# Changing a minibinder against a viral Holliday junction resolvase

Target, a viral Holliday junction resolvase: MRYENNEDLKRELKAIKKFVGLFKGSYKKLGPNDIDFRIFDSNNKICAYAEVKGKSCLLKDSFPLYVAARKLVKLCDKRLNPIIMWACEDGIIYAKVPELVGEMRWGGRTEVRDEAVNDKELMVYFEDPKPFKYVKF

Starting binder, 90 residues: NEMEKIKKQLEKNLAQLQKFLDSLEFPDPDAKKALAEDIKQGKEALKKFSKMSEEEAKELLKELNSLVRKVMKQFGLEGFNHMSADEENQ

In silico complex, binder last:
């Protein structure tokens, strides 16, 4: 049975709950092949879709932000009002995907163990903090 | 019972502004201080609500609605709520 990181899931749920609470909204977690969350406004109307990534750092130490290009493919349809969000230790950092310009780099996780799987893939990096917004926990 | 509806909306707007103050990361500490002062002044005005005319109460509500919209716009949140509709159910 493949292990699931409960701490990452807990942080992601904390992040989405905090985010929708700002506008009295709600959310629905979607299936594993979908965008992570569908977001509803205070009138229970679909208003956005959000992908949430965990990041084990403080907001002040979060840049550069990055995400696999394959994840952004799910967020290409601006009719979904797509949002990408990182759940840091002390809060969340988010942006509307159509407002982002990132740099593609071939890379991935740097593994410190020599038996670890090399997960090289196309990544997108965001160095400019300007389009991003912050919510503290 | 129009004045009671306005009072409830004023209380909701002030609570939402307090949530913004507590939860959003303001890049400018002076902007955070200004919002805190605006919230304080709104709460003090609400203590005098029983002495307000309906016109005065509506004007205060309009001012607080505008402030909520300004903060939401600054943080890219205006698309997730009916706040931009400038209606009583915001």
């Amino acid at each position: 049975m493949r292990y699931e990181n409960n701490e990452d899931l807990k942080r992601e749920l904390k992040a989405i709950k905090k985010f929708v609470g700002l506008f009295k909204g709600s959310y629905k977690k979607l299936g594993p092949n979908d965008i992570d969350f569908r977001i509803f406004d205070s009138n229970n109307k679909i208003c956005a879709y959000a992908e949430v990534k965990g990041k084990s750092c403080l907001l002040k130490d979060s840049f550069p932000l990055y995400v696999a290009a394959r994840k952004l493919v799910k967020l290409c349809d601006k009719r979904l009002n797509p949002i990408i969000m990182w759940a840091c230790e002390d809060g969340i950092i988010y942006a509307k995907v159509p407002e982002l310009v990132g740099e593609m780099r071939w890379g991935g996780r740097t593994e410190v163990r020599d038996e670890a799987v090399n997960d090289k893939e196309l990544m997108v990096y965001f160095e400019d903090p300007k389009p991003f917004k912050y919510v503290k926990f | 019972n129009e004045m009671e509806k306005i009072k409830k909306q004023l209380e909701k707007n002030l609570a939402q502004l307090q949530k913004f103050l507590d939860s959003l990361e303001f890049p400018d500490p002076d902007a955070k201080k200004a919002l805190a002062e605006d919230i304080k002044q709104g709460k003090e005005a609400l203590k005098k609500f029983s002495k307000m005319s309906e016109e005065e109460a509506k004007e205060l509500l309009k001012e607080l609605n505008s402030l909520v919209r300004k903060v939401m716009k600054q943080f890219g949140l205006e698309g997730f709520n009916h706040m931009s509709a400038d209606e009583e159910n915001q």

The target's site combines a helix bearing K18, F19, L22 and F23 with strands bearing C47, A48, I83, Y94, K96 and K133 to K136, plus nearby loops. The binder meets it with helix 1, the end of helix 3 and the loops following each.

All structures and binding outcomes here are computed predictions, not measurements. Each mutant is made from, and compared with, the template, the best design so far. Residues belong to the binder unless marked as the target's.

## K7R

Problem: K7, in helix 1, has no steady target contact. Identify the impact of K7R on binding strength.

Solution: Predicted strength decreases sharply, and no reliable pose emerges. Arginine keeps the charge, and the contacts do not explain the loss.

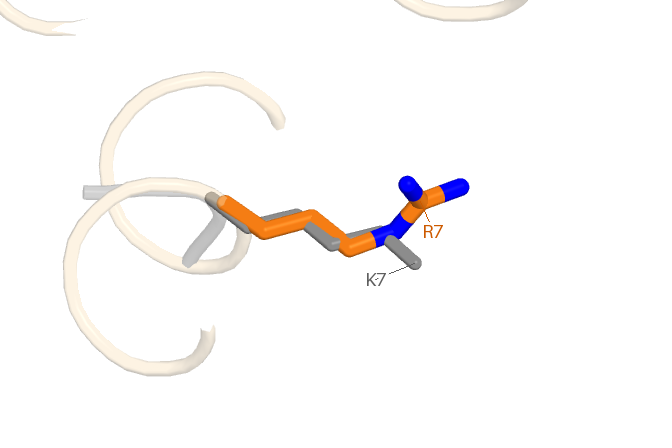
K7R, with no target residue close enough to draw; close-ups show old side chains gray, new ones orange and target residues blue. Each close-up shows one of several predicted models, with close polar atoms joined by dashes; the text goes by what most predictions agree on, which may be fewer bonds.

## F80T

Problem: Loop residue F80 nestles among target F19, F23, C47, A48 and I83. Would you call F80T favorable?

Solution: No, it is predicted to be highly unfavorable, with no dependable placement. Small, polar threonine probably cannot fill this hydrophobic pocket.

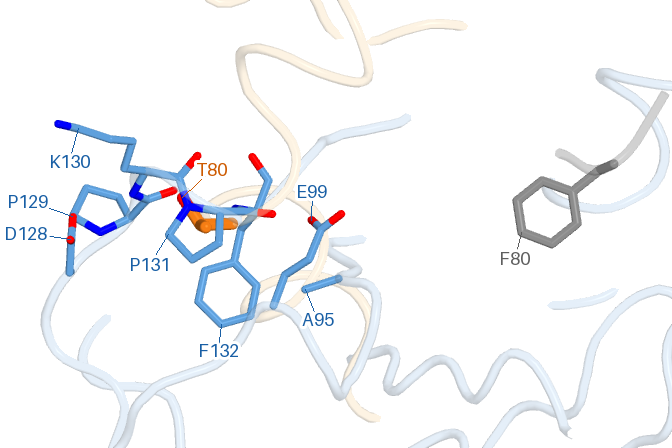
F80T overlaid on the template's pose, with target A95, E99 and F132.

## F80H

Problem: F80H puts a different ring at that pocket position. How is binding affected?

Solution: Very negatively, in the prediction, and docking becomes uncertain. Histidine is smaller and more polar than phenylalanine, so aromaticity alone seems insufficient.

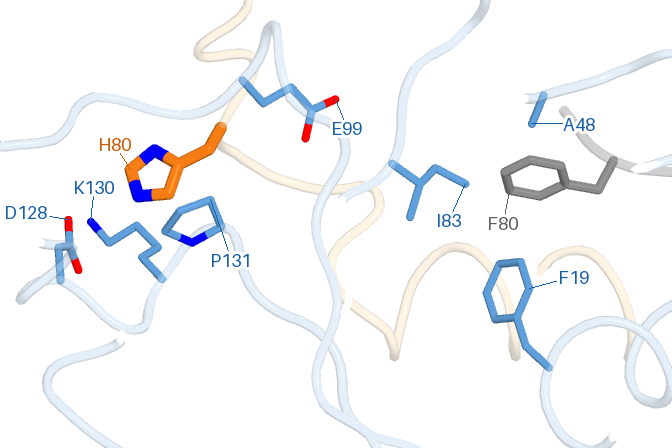
F80H overlaid on the template's pose, with target F19, A48 and I83.

## L24Y + F75Y + N81S

Problem: Loop residues L24 and N81 rest on target L22 and F23, respectively. In helix 3, F75's backbone hydrogen-bonds to target Y94. With L24Y + F75Y + N81S, is the complex more or less stable?

Solution: Much less stable, as modelled, with no settled pose. The tyrosines may crowd the interface, but no single change can be blamed.

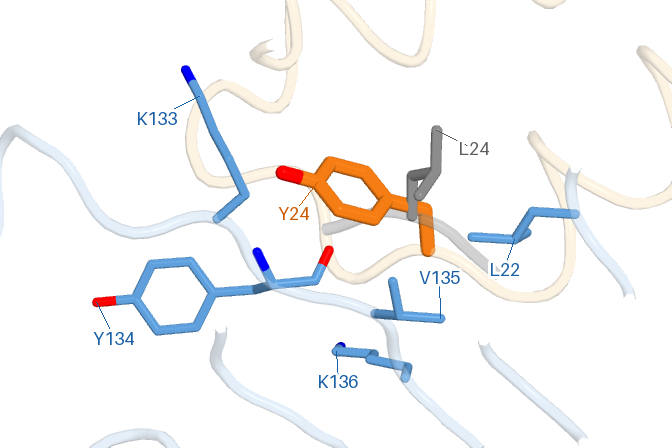
L24Y overlaid on the template's pose, with target L22 and K133 to K136.

## F75P + G76E + H82S

Problem: Beyond F75 and its bond to target Y94, loop residue G76 grazes target K96 and K133, and H82 grazes target D41 and S42. Is F75P + G76E + H82S better, worse or a tie?

Solution: Far worse, by prediction, with no credible docking. Adding proline and removing glycine could both distort the end of helix 3, though their effects are not separated.

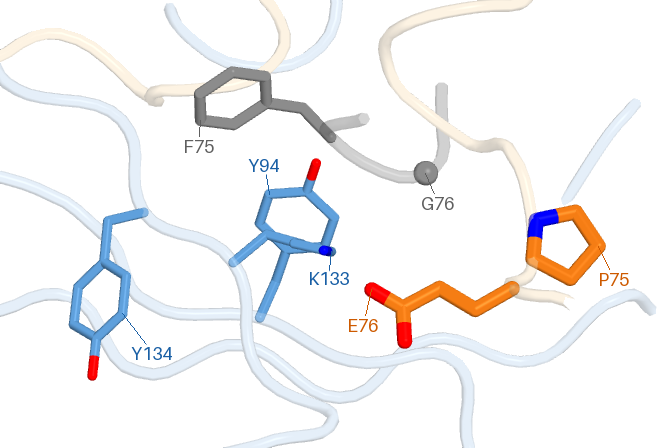
F75P and G76E overlaid on the template's pose, with target Y94, K133 and Y134.

## Q16F + Q74L + F75L

Problem: Q16, in helix 1, hydrogen-bonds to target L22's backbone, while the backbones of Q74 and F75 bond to target K133 and Y94. What happens to binding with Q16F + Q74L + F75L?

Solution: It is expected to fall steeply, and the pose is unresolved. Phenylalanine cannot make Q16's side-chain bond, one possible cause among several.

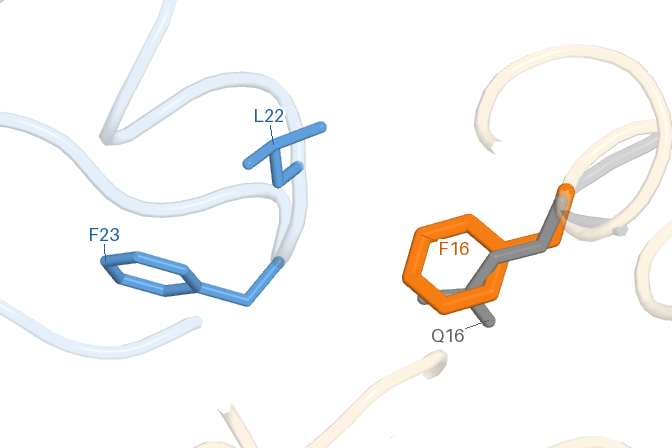
Q16F overlaid on the template's pose, with target L22 and F23.

## F80Q

Problem: F80 occupies the pocket beside target F19 and I83. Identify the impact of F80Q.

Solution: Computed binding weakens greatly, leaving no trustworthy pose. Like threonine and histidine, glutamine brings polarity where a large hydrophobe seems needed.

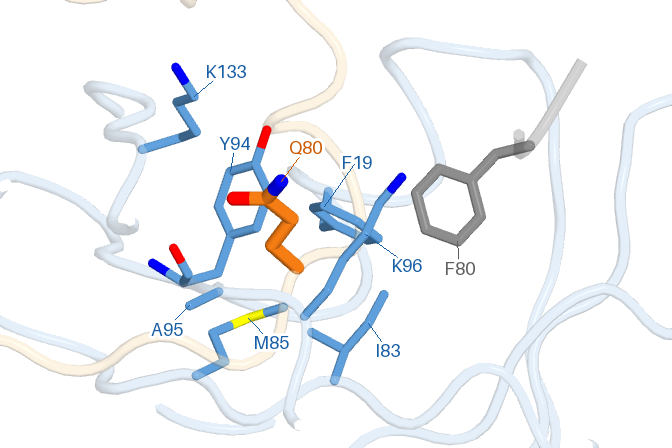
F80Q overlaid on the template's pose, with target F19, I83 and Y94.

## Q16V + K19H + L24M

Problem: Q16 and K19, in helix 1, hydrogen-bond to the backbones of target L22 and G21, and L24 leans on target L22. Is Q16V + K19H + L24M favorable?

Solution: No, the prediction is strongly unfavorable, and the binder cannot be placed reliably. Losing Q16's amide again may matter, but it is not tested alone.

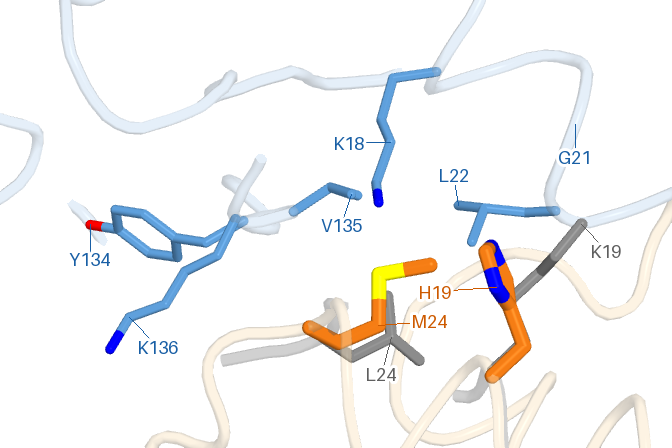
K19H and L24M overlaid on the template's pose, with target K18, G21 and L22.

## H82L

Problem: H82 only brushes target D41 and S42. How does H82L affect binding?

Solution: Hardly at all, in the prediction, so the template stays. The pose changes, however, with L82 against target M104, R105 and W106. A similar outcome can conceal a different interface.

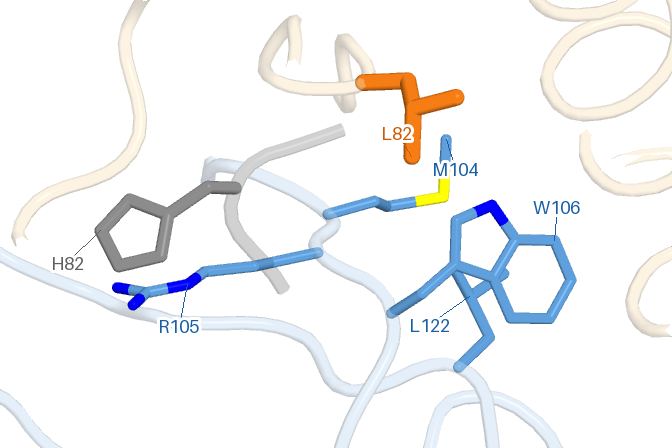
H82L with the old binder overlaid on the new pose, near target M104, R105 and W106.

## L77Y

Problem: Loop residue L77 sits against target F19, L22 and Y94. Would L77Y make the complex more or less stable?

Solution: Far less stable, as computed, with no convincing pose. Leucine probably fits a space that a bulkier, hydroxyl-bearing ring does not.

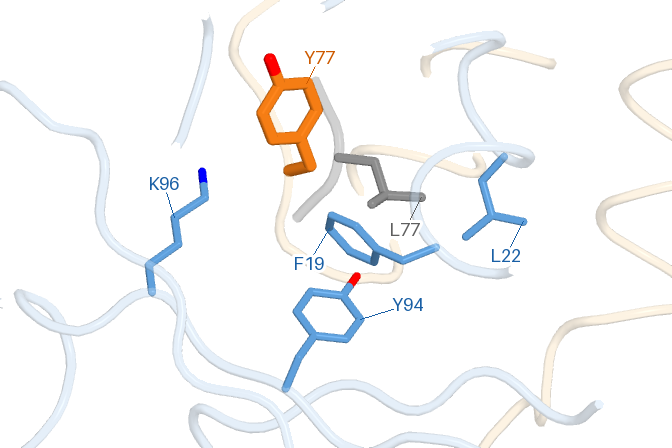
L77Y overlaid on the template's pose, with target F19, L22 and Y94.

## K19A

Problem: K19 hydrogen-bonds to target G21's backbone. Tag K19A as better, worse or a tie.

Solution: Better, by prediction, and it becomes the template. A19 just grazes target L22, while Q74's bond to target K133 and L77's packing against target L22 disappear. These contacts do not explain the gain. Alanine may steady the helix or remove a positive charge near a lysine-rich surface.

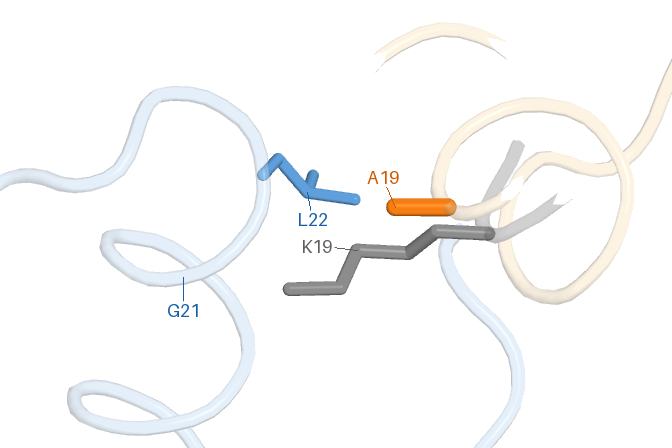
K19A, with target G21 and L22.

## N81F

Problem: The binder's N81 now lightly touches target S42. What happens to binding with N81F?

Solution: Predicted binding drops heavily. The binder takes another pose, with F81 against target M104. An extra hydrophobe here may favor a different, poorer arrangement.

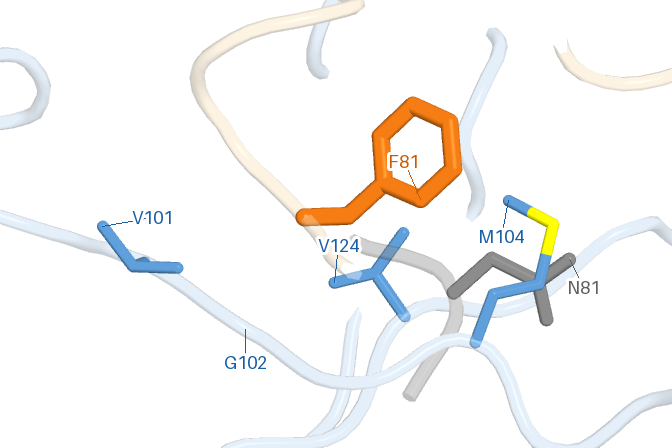
N81F with the old binder overlaid on the new pose, near target V101, M104 and V124.

## K12S + G79E + H82P

Problem: K12, in helix 1, now lacks steady contacts. In the loop, G79 skims target C47 and H82 hydrogen-bonds to target D41. Identify the impact of K12S + G79E + H82P.

Solution: Predicted strength increases, and all three changes enter the template. S12 hydrogen-bonds to target K24 through both side chain and backbone. E79 forms a salt bridge with target K96 and a hydrogen bond with target N81. P82 lies against target D41 and N43. Better charge matching and a stiffer loop are plausible reasons, but the credit belongs to the set.

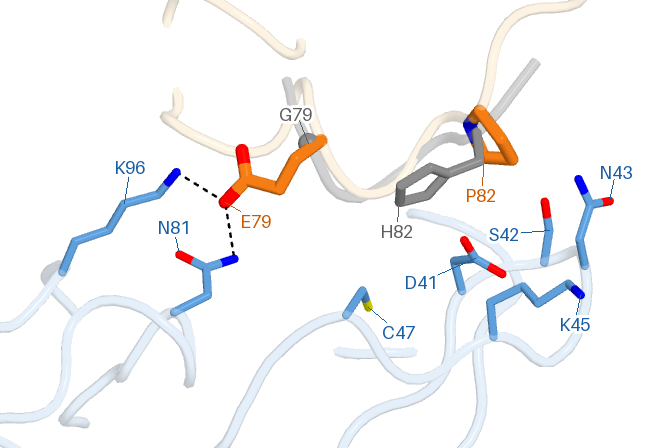
G79E and H82P, with target D41, N43, N81 and K96.

## N13S

Problem: N13, in helix 1, holds no lasting target contact. Is N13S a favorable change?

Solution: It is predicted to be about neutral and is not kept. S13 makes no steady contact either, so the interface probably changes little.

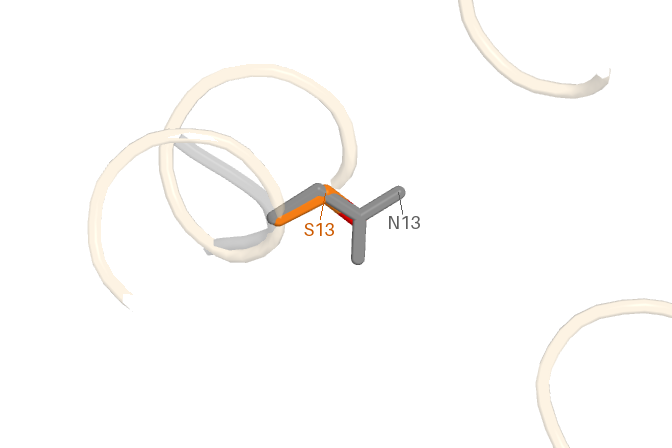
N13S, with no target residue close enough to draw.

## M72L

Problem: M72, in helix 3, makes only glancing contact with target F23. How is binding affected by M72L?

Solution: Positively, as modelled, so this is the new template. L72 packs against target F23. Elsewhere, Q16 settles against target K24, L77 regains target L22, and F80 forms a backbone-to-backbone bond with target S42. Branched, less flexible leucine may seat the whole hydrophobic cluster more snugly.

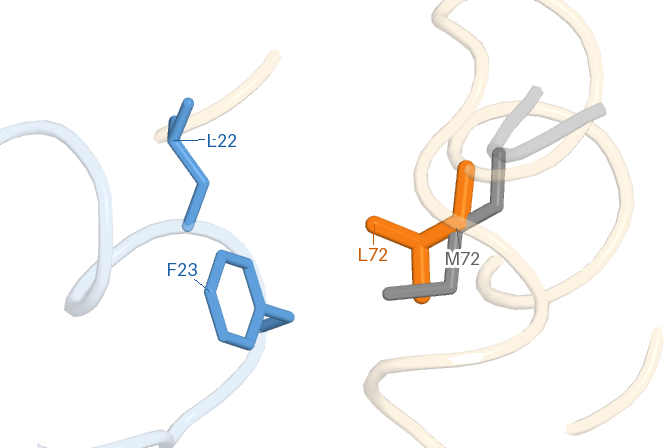
M72L, with target L22 and F23.

## L77G

Problem: L77 now touches target F19, L22, F23 and Y94. Would L77G leave the complex more or less stable?

Solution: Much less stable, by prediction, with no firm pose. Glycine presumably leaves a cavity and loosens the loop. Together with L77Y, this suggests a space sized for leucine.

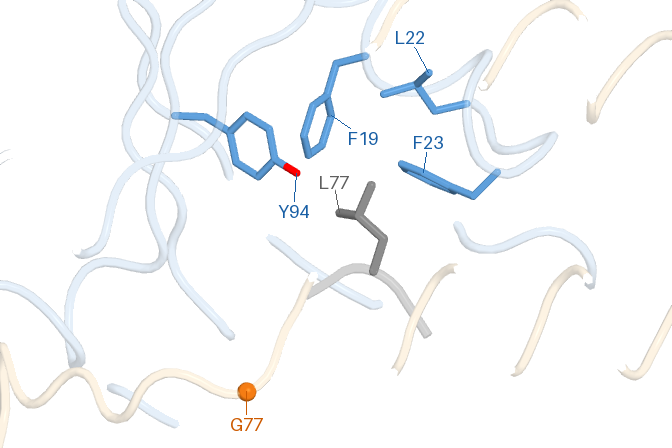
L77G overlaid on the template's pose, with target F19, L22, F23 and Y94.

## L24F + E25R + F75R

Problem: L24 rests on target L22. Its loop neighbor E25 pairs backbones with target Y134 and forms a salt bridge with target K136. F75 bonds to target Y94 and lies against target K133. Is L24F + E25R + F75R better, worse or a tie?

Solution: Far worse, as computed, with no reliable placement. Both arginines would face target lysines, so repulsion is plausible, though the changes are not tested separately.

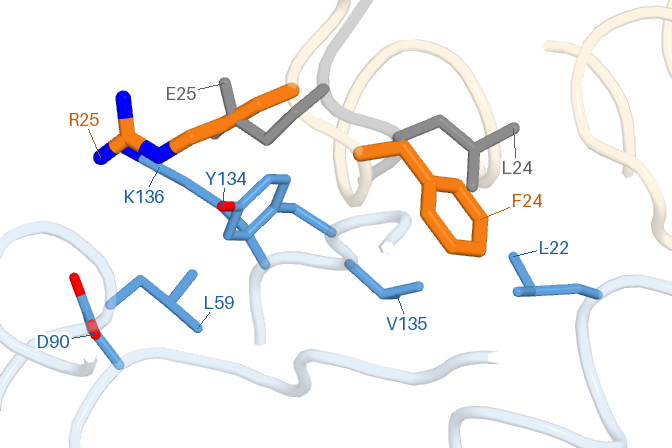
L24F and E25R overlaid on the template's pose, with target L22, Y134 and K136.

## What this target wants

The best design carries K12S + K19A + M72L + G79E + H82P. It is predicted to bind far better than the starting binder, with a confidently modelled interface.

Final sequence: NEMEKIKKQLESNLAQLQAFLDSLEFPDPDAKKALAEDIKQGKEALKKFSKMSEEEAKELLKELNSLVRKVLKQFGLEEFNPMSADEENQ

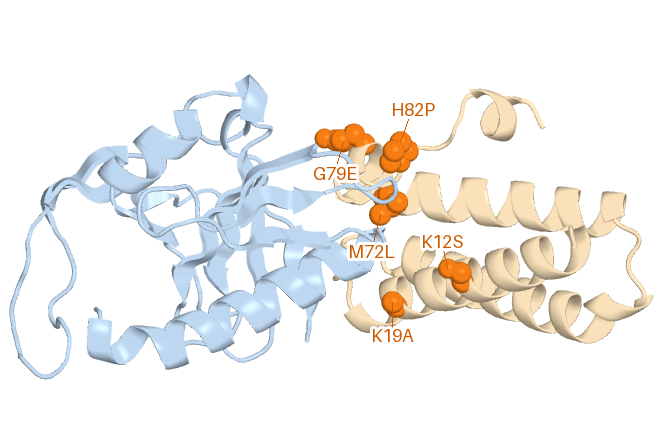
The final complex, target pale blue and binder pale orange, with side chains that differ from the start as orange spheres.

The predictions favor a hydrophobic center: phenylalanine at 80 in the pocket lined by target F19, F23, C47, A48 and I83, leucine at 77 against target F19, L22 and Y94, and leucine at 72 on target F23. Alanine is preferred to lysine at 19.

Around that center, the favored design meets target lysines with acidic or neutral polar groups: E25 for target K136, E79 for target K96, and S12 and S23 for target K24 and K18. It also has Q16, L24 and F75 at the interface and P82 against the target's loop. Support for these positions comes from contacts and combined changes, so it is less direct.

The predictions argue against smaller, polar residues at 80, tyrosine or glycine at 77, phenylalanine at 81 and, for unclear reasons, arginine at 7. More tentatively, they discourage positive charges facing the target's lysines.